Substitutions in a nanobody designed against a MoaD family protein

Target, a MoaD family protein from a Candidatus Bathyarchaeota archaeon: MAKVQVKFLSGFKGAVRGRSAEISIAGGSTVEDLLKHLCDEFGEPLRSLIFKNGKSIVENLIIFVNGRNILTINGVKTVLRDGDQIILSTPVAGG

Starting binder, numbered sequentially along the chain: DVQLVESGGGLVQPGGSLRLSCAASESFFALYEWAWYRQGPGEQRELVAVIDTDDDTDYADSVKGRFTISRDNAKNMVYLLMSNLRPEDTAVYYCNRIDGGPWGQGTQVTVSS

Predicted starting complex, target first:
């Protein structure tokens, strides 16, 4: 099991209680696996912020792992390690 | 057509302080999340601090307790107050929106005795 710290900014505030959560995930899990785990743990409205039509990860999701945007690593297939710091944000909803 | 001008860098001794400024020509400045990044010699640019639209902040572990990000929506300015500087903080510092965009020239911070 790996423990990761997830911090929620902007449009994710209000979808979870507080600004951060410590999440336990299986060793070898990816960012995509983490996103699914978060949806299972917190439900709506978090699920709708992450997945379009319940199937596709939304394109405007901003994710950093240890200060690196996942697009510079391996996207949603980026493998997570114990102690990783994750930032989740999306552009402010309301437009 | 966002333009970003970073300033306030310089040569400081270990333990010193600097205040970086970023002037942003951004029409909807207050609606974005802003961040400071840094790039050391031979390294990739990394996120250092972020401030969201409600002024909630987050920091890289390496700078927590030493750096403070802030902003002034009336002046379209983002700031980074750096305290207790260490040689490993030596880098070119950049500001940008958290979702990225054109980069400014950055401002050099050099920490050496």
């Amino acid at each position: 099991m790996a423990k990761v710290q997830v911090k929620f900014l902007s449009g994710f505030k209000g979808a979870v209680r507080g600004r951060s959560a410590e999440i336990s995930i299986a060793g070898g899990s990816t960012v995509e696996d983490l996103l699914k785990h978060l949806c299972d743990e917190f439900g709506e409205p978090l699920r709708s912020l992450i997945f379009k039509n319940g199937k596709s990860i939304v394109e405007n999701l901003i994710i950093f792992v240890n200060g690196r945007n996942i697009l510079t690593i391996n996207g949603v297939k980026t493998v997570l390690r114990d102690g990783d710091q994750i930032i989740l944000s999306t552009p402010v909803a309301g437009g | 057509d966002v333009q970003l001008v970073e300033s306030g860098g310089g040569l400081v001794q270990p333990g010193g302080s600097l205040r970086l400024s970023c002037a942003a020509s951004e029409s909807f400045f207050a609606l974005y999340e802003w961040a400071w990044y840094r790039q050391g010699p031979g390294e990739q640019r990394e996120l250092v601090a972020v401030i969201d639209t409600d002024d909630d902040t987050d920091y890289a572990d390496s700078v927590k307790g030493r750096f403070t990000i802030s902003r002034d929506n009336a002046k379209n300015m983002v700031y980074l107050l750096m305290s207790n500087l260490r040689p490993e903080d030596t880098a070119v510092y950049y500001c940008n929106r958290i979702d990225g965009g054109p980069w400014g020239q950055g401002t050099q911070v050099t920490v050496s005795s």

All structures and changes in binding described here were predicted, not measured.

1. For the mutant with T to L at position 57, in CDR2, predicted binding strength was essentially unchanged. The backbone hydrogen bond to target R19 dwindled to a glancing contact, and binder V50 left target L9, at little apparent cost. The starting design remained the incumbent.

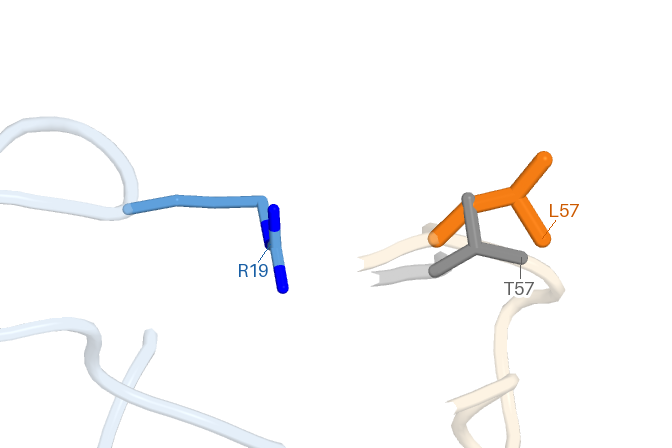
T to L at position 57 beside target R19, with the old side chain gray, the new one orange and target residues blue. The close-ups each come from a single predicted structure, whose polar contacts are dashed; only those that persist from model to model count as bonds in the text.

2. V to F at position 50, in CDR2, left a weaker predicted binder. Valine had packed against target L9, whereas the mutant could not be placed reliably on the target. The aromatic ring may have been too bulky.

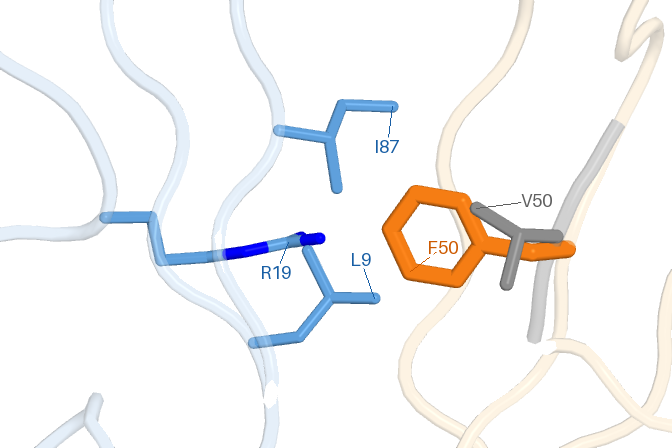
V to F at position 50, with target L9, R19 and I87.

3. Carrying E to R at position 33 (CDR1) and I to L at position 98 (CDR3), the binder was predicted to bind worse than the incumbent. Binder E33 had hydrogen-bonded to target S10 and S89, and I98 had packed against target F64. The mutant's pose was uncertain, and neither substitution could be blamed individually.

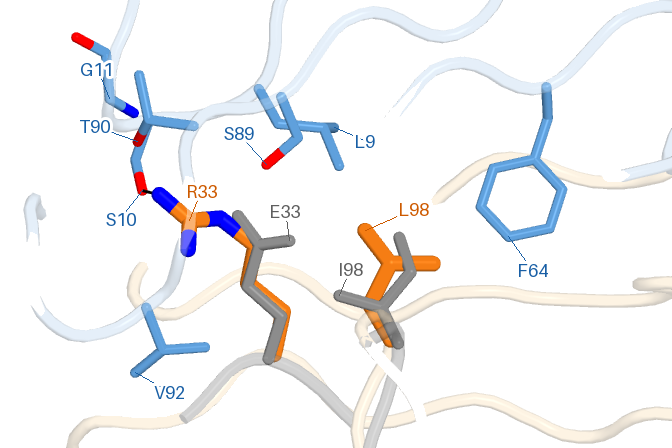
E to R at position 33 and I to L at position 98, with target S10, F64 and S89.

4. Following T to S at position 57, the binder was expected to bind about as tightly as the incumbent. Serine kept the backbone hydrogen bond to target R19, although binder T53 lost its packing against target V92. With leucine also tolerated, this side chain seemed unimportant.

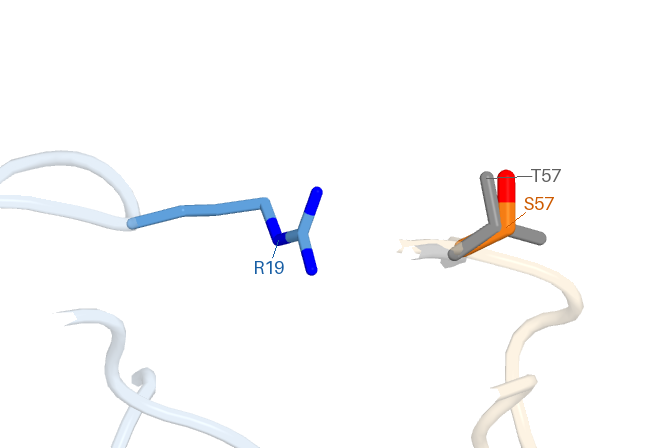
T to S at position 57, with target R19.

5. D to S at position 52 (CDR2) with D to L at position 99 (CDR3) made predicted binding worse. Binder D52 had formed a salt bridge with target K13, while D99 only grazed target I62. No dependable pose emerged, and the two effects could not be separated.

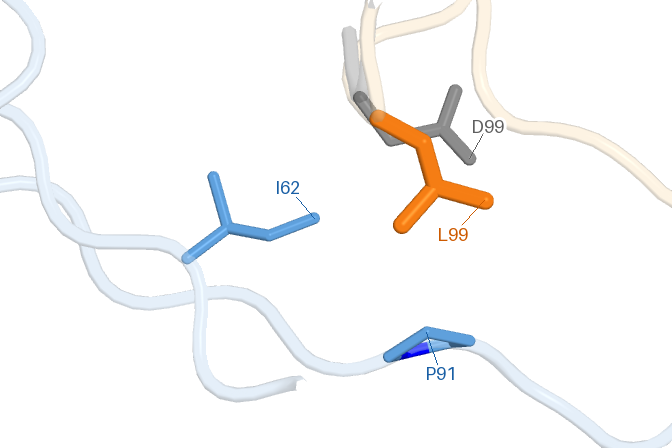
D to L at position 99, with target I62 and P91.

6. E to D at position 33 appeared to boost predicted binding. Aspartate kept hydrogen bonds to target S10 and S89 but lost the bond to the S10 backbone, which binder D52 took up while packing against target L9. Binder T53, T57 and D58 lost contacts with target V92, R19 and K7, respectively. The shorter acid may have let CDR2 settle nearer L9 and S10. This mutant became the incumbent.

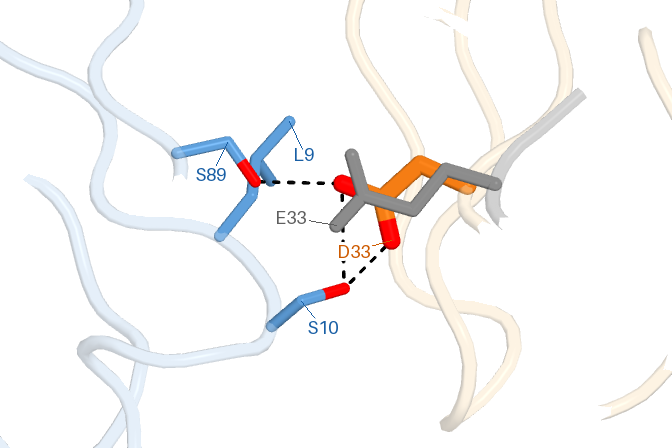
E to D at position 33, with target L9, S10 and S89.

7. For the mutant with L to S at position 31, in CDR1, predicted binding strength held roughly steady. Both residues merely brushed target V92, suggesting that leucine buried little useful surface. The incumbent was retained.

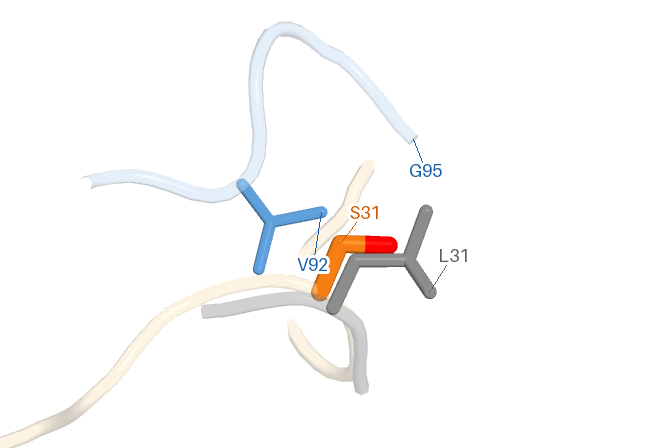
L to S at position 31, with target V92 and G95.

8. T to V at position 53, in CDR2, left a weaker predicted binder. Threonine had lightly touched target S10 and V92, and valine made no persistent contact. The two are similar in shape, which pointed to a role for the hydroxyl, although such faint contacts did not establish one.

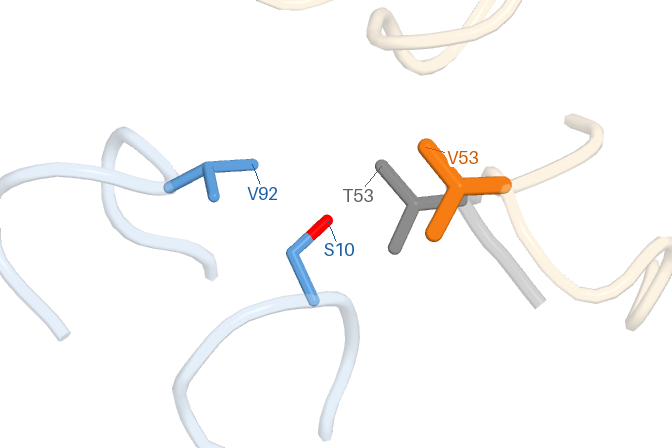
T to V at position 53, with target S10 and V92.

9. Carrying D to N at position 99, the binder was predicted to bind much like the incumbent, which was kept. Both residues packed against target I62, so the charge seemed dispensable. Binder T53 gained a hydrogen bond to target S10, while D52 lost its contacts with target L9 and S10.

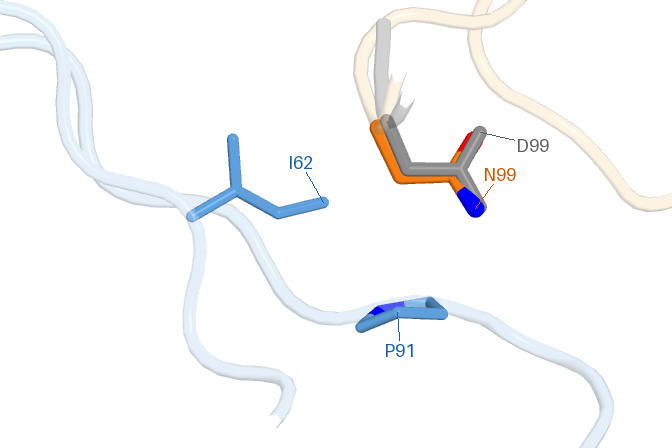
D to N at position 99, with target I62 and P91.

10. Following D to E at position 58, in CDR2, the binder was expected to bind about as tightly as the incumbent. Aspartate had packed against target K7 and I87; glutamate kept the K7 contact and formed salt bridges with K7 and R19. However, binder D52 lost target L9 and S10, and binder K64 approached the like-charged K7, possibly offsetting the gain. The substitution was not kept.

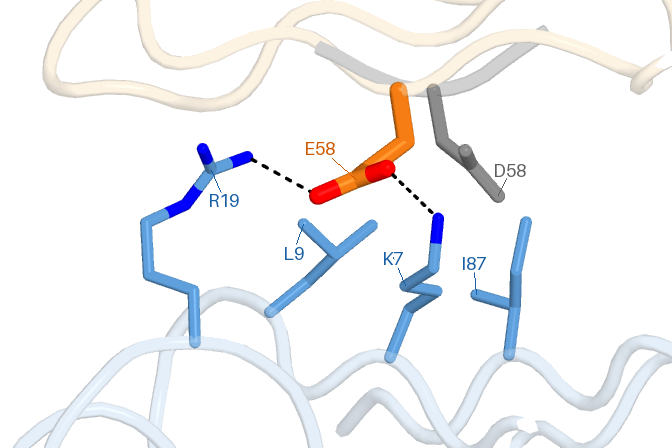
D to E at position 58, with target K7, R19 and I87.

11. D to E at position 52 with G to T at position 101 (CDR3) made predicted binding better. Glutamate kept the contacts with target L9 and the S10 backbone, and formed salt bridges with target K7 and R19 in place of K13. Binder D33 and T53 gained hydrogen bonds to S10, though D33 lost target S89 and binder D56 lost K13. Position 101 made no lasting contact before or after, but an indirect contribution could not be excluded. Both substitutions entered the incumbent.

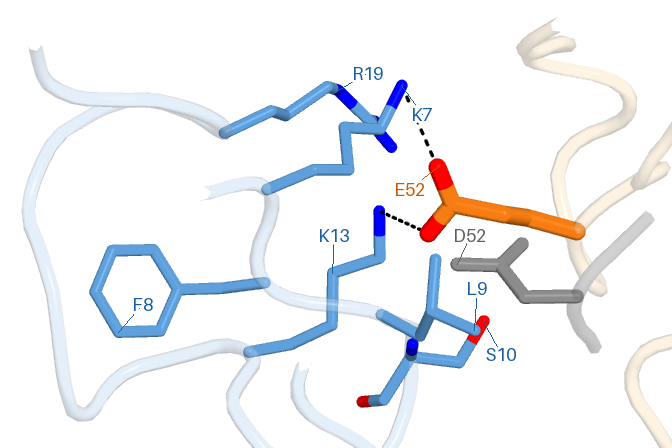
D to E at position 52, with target K7, L9, S10, K13 and R19.

12. I to V at position 98 appeared neutral for predicted binding. Valine packed against target L9 and F64 as isoleucine had, suggesting that a smaller β-branched residue could cover this hydrophobic patch. Isoleucine was retained.

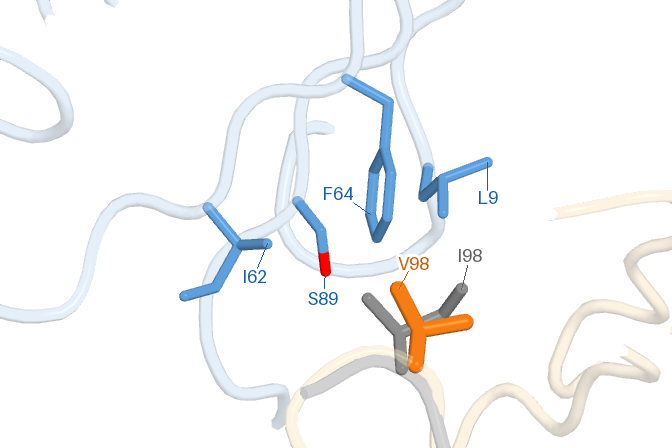
I to V at position 98, with target L9 and F64.

13. For the mutant with D to A at position 58, predicted binding strength grew. Aspartate had by then only skimmed target K7 and I87, whereas alanine packed against K7, and binder D61 gained packing against target Q85. Since glutamate had brought no benefit either, an acid here perhaps cost as much to desolvate as it returned, or more. This mutant became the incumbent.

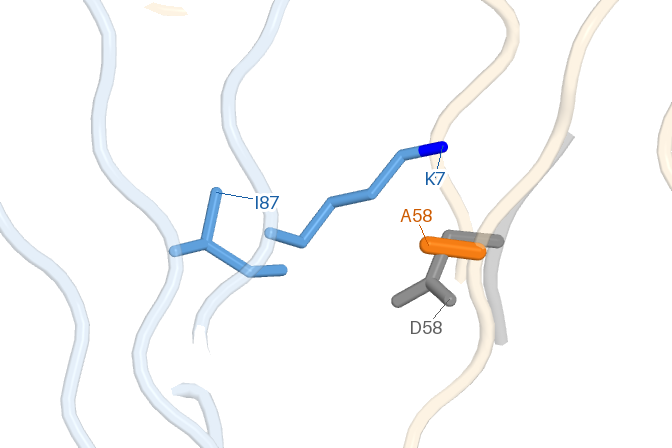
D to A at position 58, with target K7 and I87.

14. Y to R at position 59 (CDR2) with I to L at position 98 left a much weaker predicted binder. Arginine lost tyrosine's faint contact with target Q85. Leucine kept target L9 and F64 but lost I62, and binder A58 left target K7. Altered branching or added positive charge near a basic surface might have been responsible, but neither substitution was tested alone.

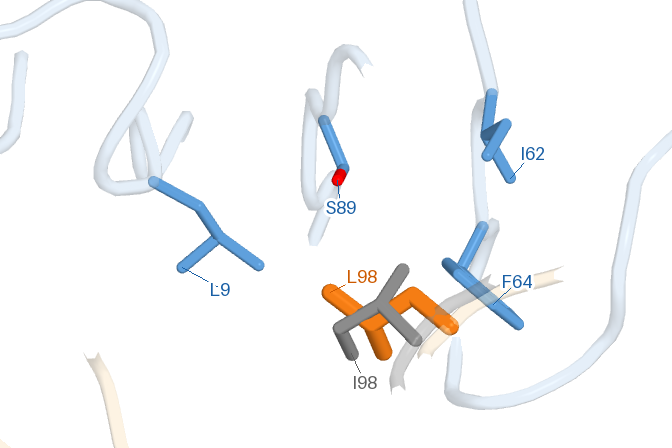
I to L at position 98, with target L9, I62 and F64.

15. Carrying E to T at position 52, the binder was predicted to bind better than the incumbent, and replaced it. Glutamate had been forming salt bridges with target K7, K13 and R19, besides contacting L9 and S10. Threonine only grazed L9, S10 and R19, and binder D61 lost its packing against target Q85. These contacts did not explain the gain.

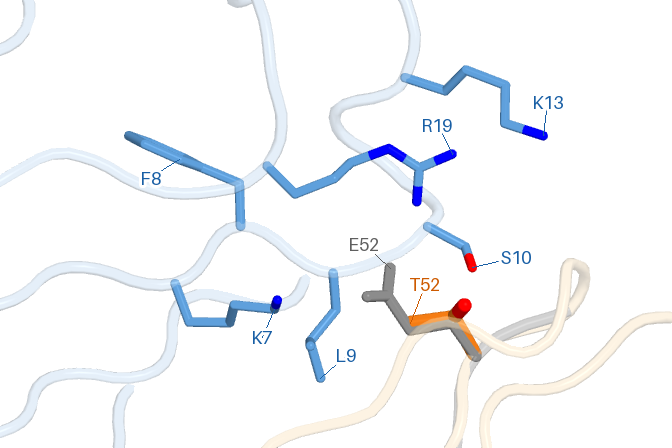
E to T at position 52, with target K7, L9, S10, K13 and R19.

16. Following L to S at position 31, now in the newer background, the binder was again expected to bind about as tightly as the incumbent. Contact with target V92 stayed marginal, and leucine was kept.

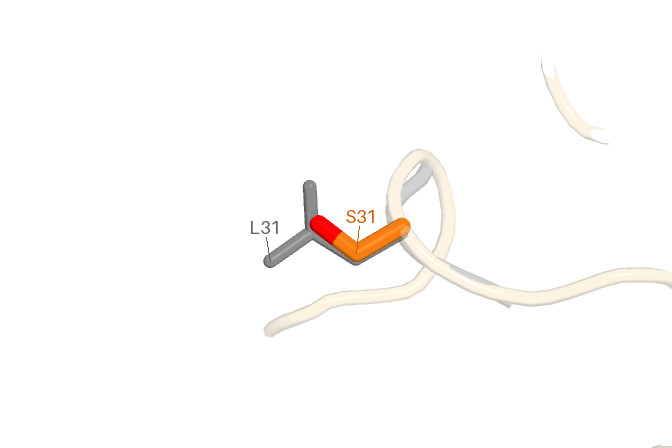
L to S at position 31, with no target residue near enough to be drawn.

17. T to P at position 53 made predicted binding worse. Threonine had been hydrogen-bonding to target S10 through both backbone and side chain. Proline, lacking an amide hydrogen and a hydroxyl, only packed there, and binder D61 lost its hydrogen bonds to target Q85. Together with the valine result, this suggested a need for a polar partner for S10.

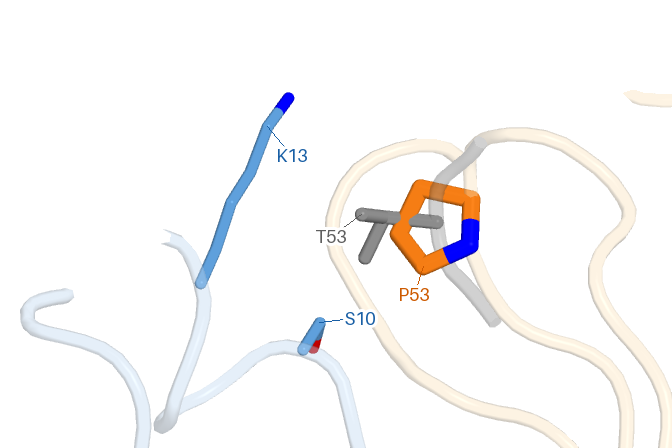
T to P at position 53, with target S10 and K13.

18. D to E at position 33 appeared to compromise predicted binding severely. Glutamate still hydrogen-bonded to target S10 and additionally reached L9 and S89, but binder T53 lost both hydrogen bonds to S10, and D61 its backbone bond to target Q85. The extra methylene probably displaced the neighbouring contacts, consistent with the earlier gain from shortening this residue.

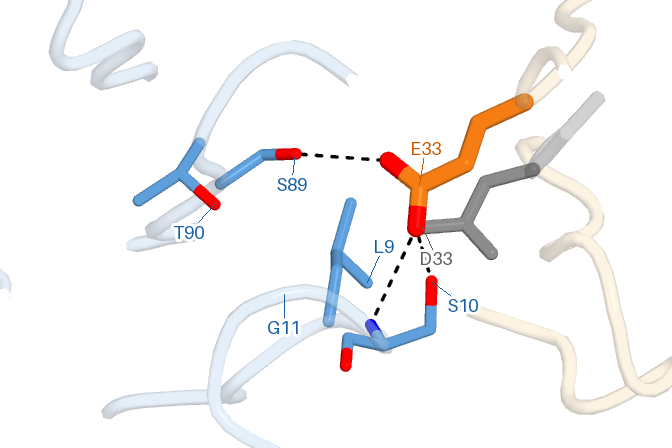
D to E at position 33, with target L9, S10 and S89.

19. For the mutant with D to E at position 33 and T to M at position 53, predicted binding strength shrank sharply. Glutamate bonded to target S10 and S89 but not the S10 backbone, and methionine kept none of threonine's contacts. Binder D56, D61 and I98 lost interactions with target K7, Q85 and L9, respectively. Glutamate alone had caused a large decline, so methionine's share was unclear.

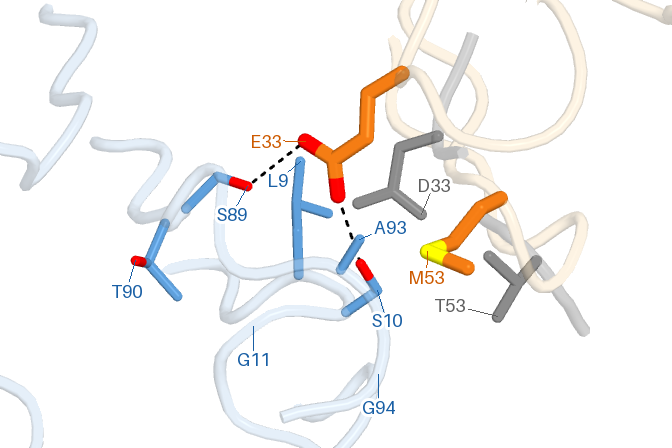
D to E at position 33 and T to M at position 53, with target L9, S10 and S89.

The best design overall was mutant 15, predicted to bind far better than the start, with a confidently modelled interface. It carried E to D at position 33, D to T at position 52, D to A at position 58 and G to T at position 101.

Final binder: DVQLVESGGGLVQPGGSLRLSCAASESFFALYDWAWYRQGPGEQRELVAVITTDDDTAYADSVKGRFTISRDNAKNMVYLLMSNLRPEDTAVYYCNRIDGTPWGQGTQVTVSS

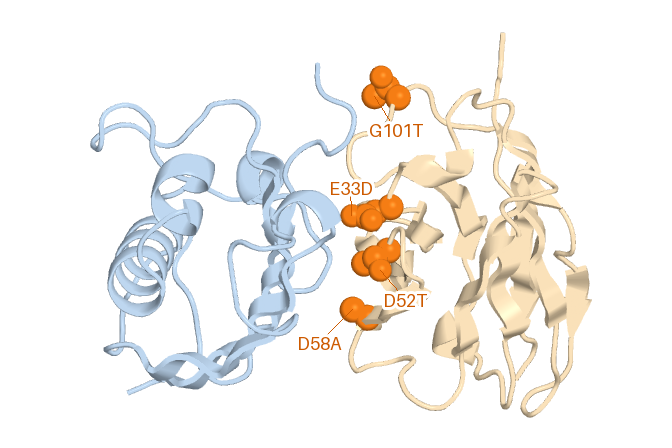
The final complex, with the target pale blue, the binder pale orange and side chains differing from the start as orange spheres.

The predictions favored short polar partners for target S10: aspartate at binder position 33 and threonine at 53. They favored compact hydrophobic residues against target L9 and F64, namely valine at 50 and isoleucine or valine at 98. Binder Y37 and L47 also covered F64, while Q44 bonded to target R68 and T72, and D61 to target Q85, though these framework positions were never varied.

Near target K7, K13 and R19, binder D54 and D56, likewise unvaried, supplied the final salt bridges, but threonine at 52 and alanine at 58 were preferred to further acids. Positions 31, 57 and 99 tolerated the single substitutions tried. The predictions argued against glutamate at 33, phenylalanine at 50 and nonpolar residues at 53, and against extra salt bridges or hydrogen bonds that came at the expense of neighbouring contacts with target S10.